Target, the phosphatase KdsC from Gemmatimonadota: MPQTTARQIRLVVFDVDGVMTDGGIYMGEAGDGNPLELKRFNVQDGLGIKFLQAANLQVALLSGRVSEATRMRAAELGVRDVFQDAGARKIPVLQRLLDARGLGWSAVALLGDDLADLPVLRRVGLPATVADAAPEVLRVAAWQSTRRGGHGAVREFVEALLRARGEWTGLVDEYCRKRSG
Starting binder, a nanobody (VHH): QVQLVETGGGLVQTGGSLRLSCKASGRITDNAVFGWFRQAPGKERDFVAKIGLFLDVTTYADSVKGRFTISRDNASNMVYLLMNNLKPEDTAVYYCAAPNLLSGSGLRPDEYDYWGQGTQVTVSS

Backbone model:
Amino acid sequence: MPQTTARQIRLVVFDVDGVMTDGGIYMGEAGDGNPLELKRFNVQDGLGIKFLQAANLQVALLSGRVSEATRMRAAELGVRDVFQDAGARKIPVLQRLLDARGLGWSAVALLGDDLADLPVLRRVGLPATVADAAPEVLRVAAWQSTRRGGHGAVREFVEALLRARGEWTGLVDEYCRKRSG
Amino acid sequence: QVQLVETGGGLVQTGGSLRLSCKASGRITDNAVFGWFRQAPGKERDFVAKIGLFLDVTTYADSVKGRFTISRDNASNMVYLLMNNLKPEDTAVYYCAAPNLLSGSGLRPDEYDYWGQGTQVTVSS
């Protein structure tokens, strides 16, 4: 990951299914008859997202699926910028966010895994993907994790980004110091 | 719901010091941020300083860097703003603020959801 590219990043965007999860969806019915959808999130990924926030990087979740599990996970991690659009029209959604923040596409890193991510991956300054991404995504990505989606790929990306920015070691030292008291 | 109450404002001479306190109550996540903002008469609220709860990372406005120190006490849910070498241009109502969820850089007032009532700081010549 080039240092100049990493240092330009101000906003980190994650797809949810297949990136923060393994793409599995557990579907059922709640006791009141309403649809129920469960997702499994990785704990190491969550800590990674907190490190991004501590580094003063903005974080957004961008999903082509509407899910209560995603809202709950975002709330747990303190992330407000959660965009769930069943039409998977990711360019208009992200463009509105960029306009609101005064950011260009070159300031965006996006971790995606599948065909719905291709339009935004072709626009962002740092297109990134996971080990088990679709072949079309692999061909446009500038960085790929060795870990699979839902199995630490987000954490691996965060570490790579913050190392390339020269910030990882200092943040880890601060984390350890705060837990040593 | 988060409630914020500022104390410690007052009248002080140029070159003096004050310590503002913000008591936070309610549910606070471990990666929350607390900010101090100020509003001079006839102006918009301006960023002063912020501190993150996860790693205690601090950020300051250029106009106060080196003079003001933001800090916190986890045990009491207190956030402090130590203001040294005060100048007449520091005269303002000072507000403690917190977001419900993190959005943006944390430098803009519209990124914060909970606000205290404010405490007046007046720096005389």

KdsC, 3-deoxy-D-manno-octulosonate 8-phosphate phosphatase, takes part in making bacterial lipopolysaccharide. Residues in both chains are numbered sequentially, not by an antibody scheme. Every structure and outcome below is a computed prediction of the interface, not a laboratory measurement.

The target's site combines helices with a loop. One helix offers Leu47, Lys50, Phe51, Gln53 and Ala54, and another offers Leu171, Glu174, Tyr175 and Lys178. The loop runs from Gly78 to Asp81, just after the helical residues Ala75 and Leu77. The surface is therefore part greasy and part charged, with Lys50, Arg80, Arg101 and Lys178 positive and Asp81 and Glu174 negative.

In the starting model, the binder's CDR2 covered the helices: Phe54 and Leu55 lay against the greasy patch, and Asp56 formed a salt bridge with Lys178. CDR3 covered the loop through Leu101, Leu102, Ser103 and Asp113. In CDR1, Asp30 paired with Lys50, while the side chain of Asn31 hydrogen-bonded the backbone of Leu77. Each mutant below is compared with the reference, meaning the best design so far.

## Mutant 1: S103D + G104D

Both replacements were in CDR3. Ser103 lay against the target's Arg80 and hydrogen-bonded Asp81 and Arg101, while Gly104 made only light contact with Gln58, Asp81 and Arg101.

For this binder, S103D + G104D was predicted to hinder binding, by a large margin, and the reference stayed as it was. The model settled on no reliable arrangement for the mutant, so there are no new contacts to read. A likely reason is that two larger, negatively charged side chains were poorly tolerated near Asp81, though the pair cannot be separated.

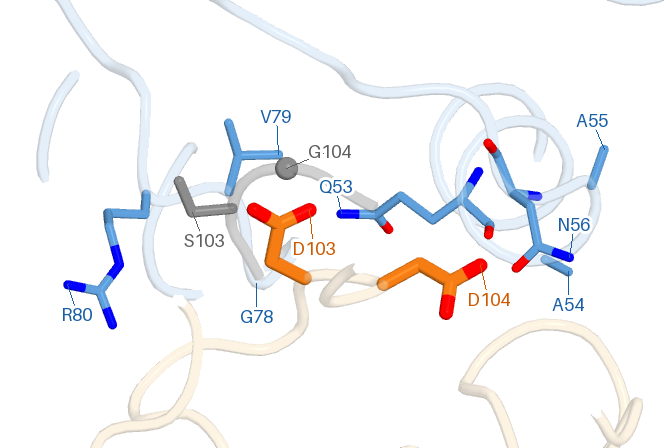
S103D + G104D laid onto the earlier pose, near Gln53, Gly78 and Arg80, with the old side chains gray, the new ones orange and the target's residues blue. The close-ups each come from a single predicted structure, whose polar contacts are dashed; the description keeps to bonds found in a majority of the models.

## Mutant 2: L53I

Leu53, in CDR2, hydrogen-bonded the target's Lys178 through its own backbone.

Flag on L53I: a possible affinity loss, plain rather than large, by prediction. The reference was kept. Ile53 made the same backbone hydrogen bond to Lys178, so the listed contacts do not explain the drop.

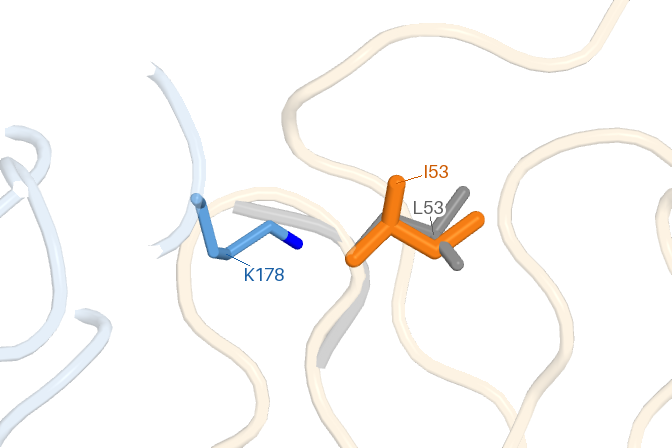
L53I beside the target's Lys178.

## Mutant 3: F54L + L102I

Phe54, in CDR2, lay against the target's Leu47, Lys50, Phe51 and Tyr175. Leu102, in CDR3, rested on Gln53 and shared backbone-to-backbone hydrogen bonds with Gly78 and Arg80.

The variant F54L + L102I had a large predicted affinity loss, and neither replacement was carried forward. The interface could no longer be placed with confidence. Leucine is smaller than phenylalanine and has no aromatic ring, which may have weakened the cover over the greasy patch, but this mutant alone cannot say which replacement did the harm.

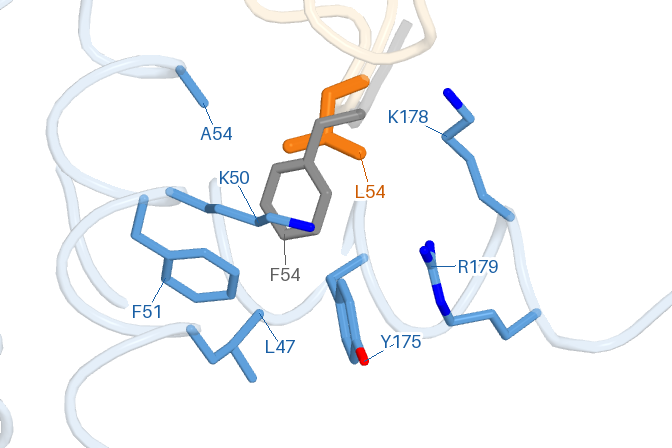
F54L near the target's Leu47, Phe51, Ala54 and Tyr175.

## Mutant 4: D113T

Asp113, in CDR3, formed a salt bridge with the target's Arg80.

Introduced into the binder, D113T gave a predicted affinity that was severely compromised, so the reference did not change. No dependable pose emerged. Threonine is uncharged and cannot form that salt bridge, which probably left Arg80 without its partner.

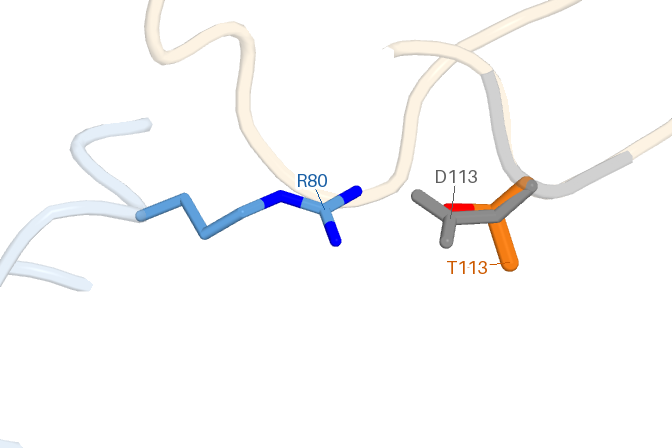
D113T laid onto the earlier pose, beside the target's Arg80.

## Mutant 5: F54G

This mutant changed Phe54 alone, the residue lying against the target's Leu47, Lys50, Phe51 and Tyr175.

For this binder, F54G was predicted to hinder binding greatly, and Phe54 was retained. Again the model gave no trustworthy interface. Glycine has no side chain to cover the greasy patch, which is the likely reason.

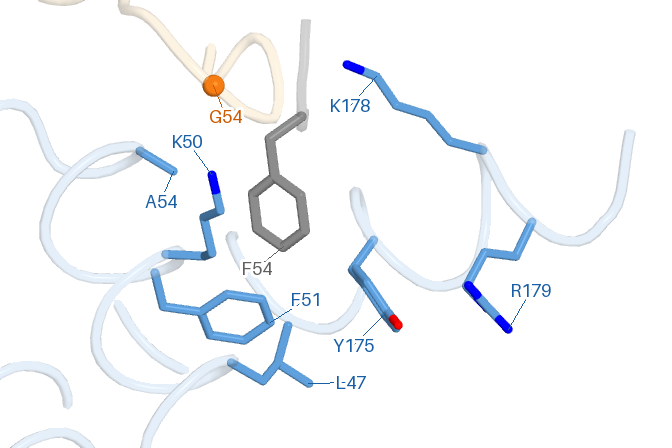
F54G near the target's Leu47, Lys50, Phe51 and Tyr175.

## Mutant 6: P99V

Pro99 sits near the start of CDR3 and touched the target's Arg80 only lightly.

Flag on P99V: a possible affinity gain, by prediction. The mutant became the new reference. Val99 touched Arg80 as lightly as proline had, and the changes lay elsewhere. Asn31 exchanged its hydrogen bond to the Leu77 backbone for one to Lys50 and now lay against Gly78. Leu55 drew off Glu174, and Asp56 no longer sat close to that like-charged residue. Easing this repulsion may have helped, but the contacts do not show how position 99 brought it about.

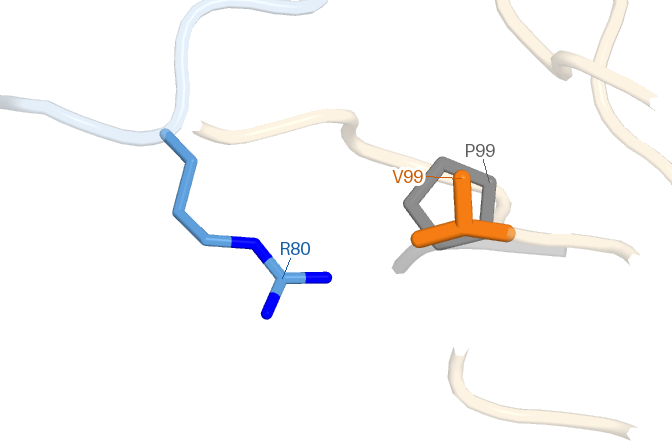
P99V beside the target's Arg80.

## Mutant 7: L55D

In the new reference, Leu55 of CDR2 lay against the target's Phe51, Ala54, Leu171 and Tyr175.

The variant L55D had a large predicted affinity loss, and Leu55 was kept. The model could not place the mutant reliably. Aspartate puts a negative charge where the target offers mostly greasy side chains, a likely mismatch.

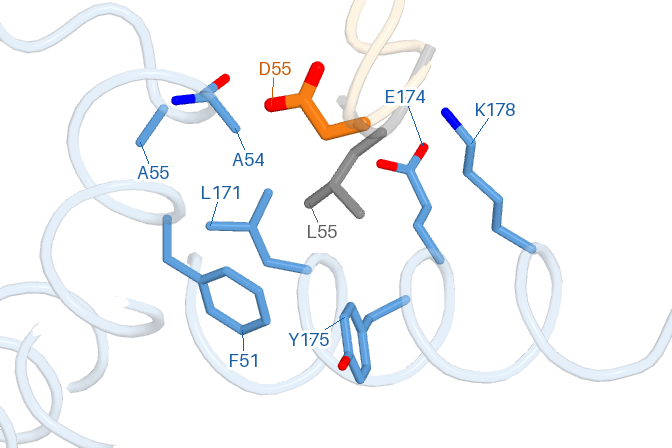
L55D laid onto the earlier pose, near the target's Phe51, Ala54, Leu171 and Tyr175.

## Mutant 8: L102I

This replacement had appeared earlier beside F54L; here it was made alone. In the current reference, Leu102 only grazed the target's Gly78 and Arg80.

Introduced into the binder, L102I gave a predicted affinity that was improved, and the mutant became the new reference, now carrying P99V and L102I. Ile102 rested on Gln53 and made backbone-to-backbone hydrogen bonds with Gly78 and Arg80. Asn31 returned to the backbone of Leu77, giving up its contacts with Lys50, Glu76 and Gly78. The firmer hold of CDR3 on the loop probably accounts for the gain.

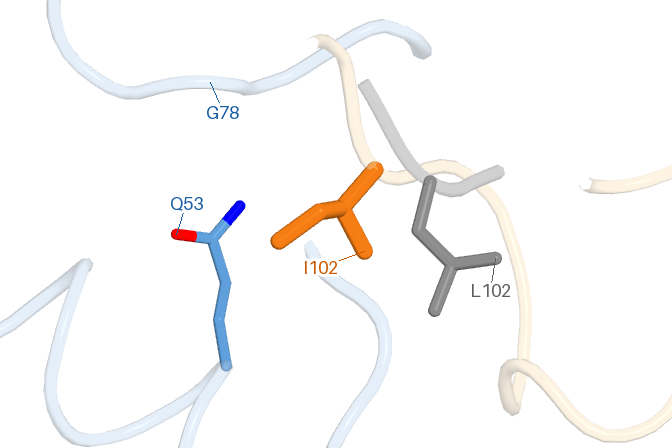
L102I near the target's Gln53 and Gly78.

## Mutant 9: S103E + G104T

Ser103 still lay against Arg80 and hydrogen-bonded Asp81 and Arg101. Gly104 lightly touched Gln58 and Arg101.

For this binder, S103E + G104T was predicted to hinder binding, again by a large margin, and the reference stood. No confident interface was found. Both new side chains are larger than those they replaced, and glutamate adds a negative charge near Asp81. Either could be to blame, and the two replacements were not tested apart.

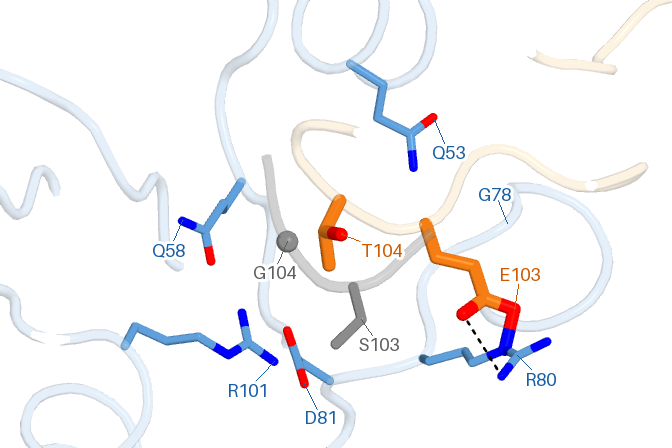
S103E + G104T near the target's Gln58, Arg80, Asp81 and Arg101.

## Mutant 10: F54G + S105N

Phe54 held its place against the target's Leu47, Lys50, Phe51 and Tyr175. Ser105, in CDR3, made slight contact with Gln58.

Flag on F54G + S105N: a possible affinity loss, and a large one by prediction. The reference was unchanged, and the model offered no usable pose. F54G alone had already brought a large predicted loss in the starting design, so the missing aromatic ring is a sufficient explanation. The effect of S105N remains unknown.

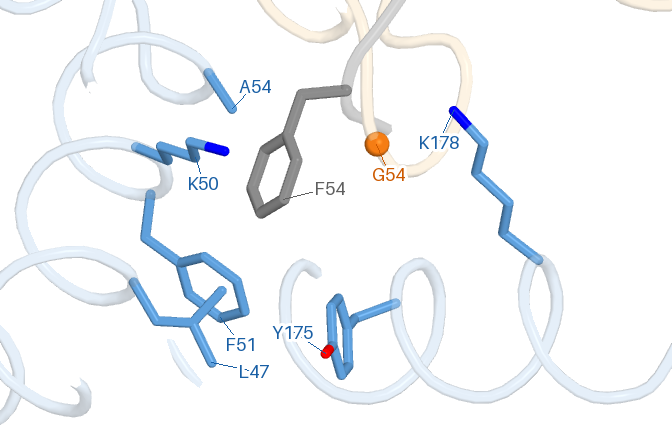
F54G laid onto the earlier pose, near the target's Leu47, Phe51, Ala54 and Tyr175.

## Mutant 11: L101T

Leu101, in CDR3, lay against the target's Ala75, Gly78 and Arg80, and its backbone hydrogen-bonded Arg80.

The variant L101T had a plain predicted affinity loss, and Leu101 was kept. Thr101 still lay against Gly78 and Arg80 and hydrogen-bonded Arg80 through its side chain, but contact with Ala75 was gone. Asn31 also moved from the backbone of Leu77 to that of Glu76. Threonine is smaller and more polar than leucine, so lost greasy contact is the likely cause.

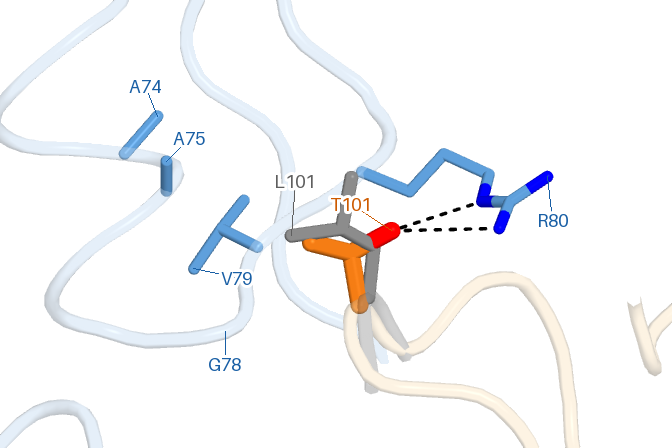
L101T near the target's Ala75, Gly78 and Arg80.

## Mutant 12: G52L + S105P

Gly52, in CDR2, had no steady contact with the target. Ser105 touched Gln58 lightly.

Introduced into the binder, G52L + S105P gave a predicted affinity that was improved. Both replacements were carried forward, joining P99V and L102I in the reference. Leu52 now lay against Gln53 and Ala54, and Phe54 and Val57 also reached Ala54. Leu55 withdrew from Ala54 and Leu171, and Arg72 no longer sat near the like-charged Lys178. Pro105 touched Gln58 as lightly as serine had. The added greasy contact at Leu52 may have contributed, but the pair was not separated.

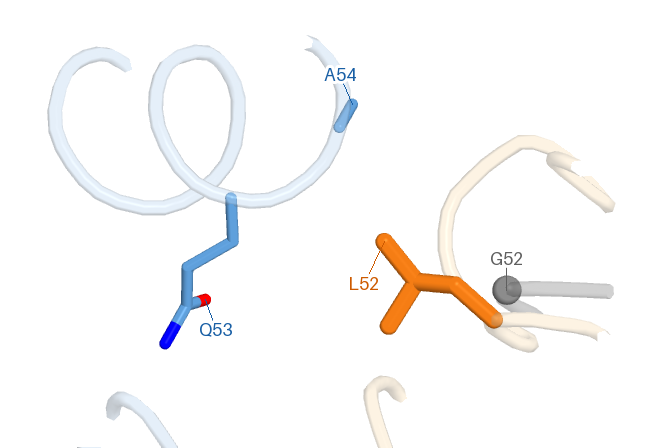
G52L near the target's Gln53 and Ala54.

## Mutant 13: L55D + D113E

Leu55 now lay against the target's Phe51, Glu174 and Tyr175, while Asp113 kept its salt bridge with Arg80.

For this binder, L55D + D113E was predicted to hinder binding severely, and the reference held. The interface could not be modelled with confidence. L55D alone had earlier given a large predicted loss, and here its negative charge would also face Glu174. D113E keeps the charge at its position, but its own effect is hidden.

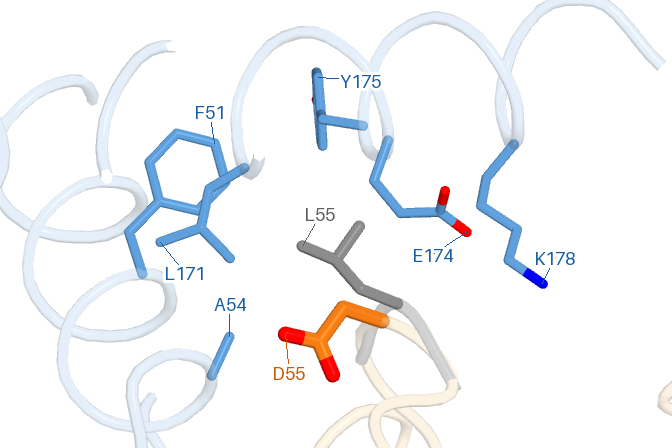
L55D laid onto the earlier pose, near the target's Phe51, Glu174 and Tyr175.

## Mutant 14: D56Y + I102S

Asp56, in CDR2, lay against Lys178 and formed a salt bridge with it. Ile102 rested on Gln53 and shared backbone hydrogen bonds with Gly78 and Arg80.

Flag on D56Y + I102S: a possible affinity loss, predicted to be large, with neither replacement adopted. Tyr56 still lay against Lys178 but without the salt bridge. Ser102 kept the backbone hydrogen bonds but lost contact with Gln53. Asn31 shifted from the backbone of Leu77 to that of Glu76 and touched Lys50. Losing a charge pair and a greasy contact together plausibly explains the result, though not each one's share.

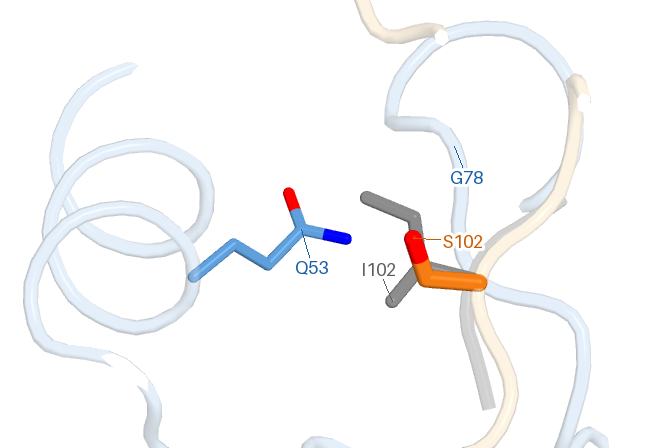
I102S near the target's Gln53 and Gly78.

## Mutant 15: D110S

Asp110, late in CDR3, had no steady contact with the target.

The variant D110S had predicted affinity at parity with the reference, which was left unchanged. Ser110 made no steady contact either, which fits the lack of effect.

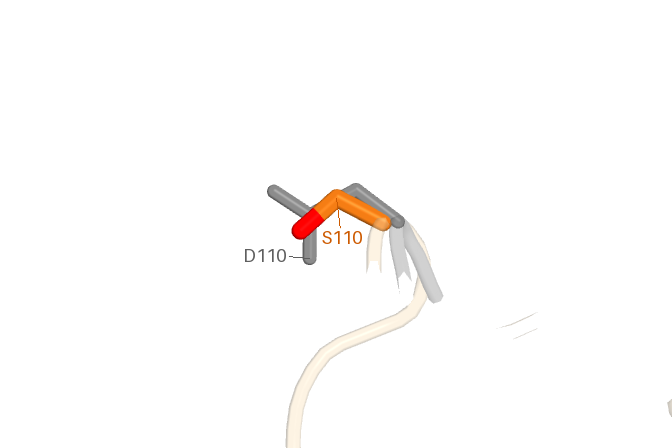
D110S, with no target residue close enough to be drawn.

## The final design

The best design overall was the reference reached with G52L + S105P, which carries G52L, P99V, L102I and S105P. Its predicted gain over the starting binder was large, and its interface was modelled with confidence.

Final binder sequence: QVQLVETGGGLVQTGGSLRLSCKASGRITDNAVFGWFRQAPGKERDFVAKILLFLDVTTYADSVKGRFTISRDNASNMVYLLMNNLKPEDTAVYYCAAVNLISGPGLRPDEYDYWGQGTQVTVSS

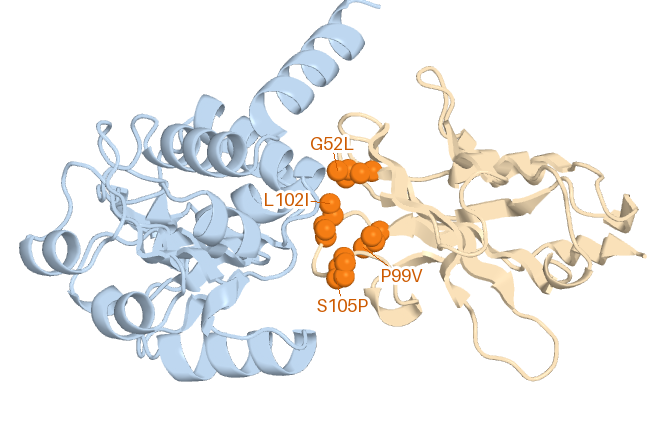
The whole complex, with the target pale blue, the binder pale orange, and Leu52, Val99, Ile102 and Pro105 as orange spheres.

## What this target wants from a binder

The predictions favor a greasy CDR2 over the target's helices. Position 54 calls for a large aromatic side chain: phenylalanine reaches Leu47, Phe51 and Tyr175, and glycine failed there. Leucine failed too, though only in a pair. Position 55 should stay greasy, since aspartate was costly. Leucine at 52 looks useful against Gln53 and Ala54, with the doubt that it arrived together with S105P. Leucine is also the safer choice at 53, for reasons the contacts do not reveal.

Charge belongs where it meets its opposite. Aspartate at 113 pairs with Arg80, and threonine there was predicted to be very harmful. Aspartate at 56 pairs with Lys178 and seems worth keeping, though its loss was tested only alongside another replacement.

Against the loop, position 101 favors leucine over threonine, and position 102 favors isoleucine, which was predicted to outdo leucine when tested alone. Small residues at 103 and 104 are the safer choice: both pairs that brought in bulk and negative charge near Asp81 carried large predicted losses. Valine at 99 was favored without a clear contact to explain it, and position 110, away from the target, appears free to vary.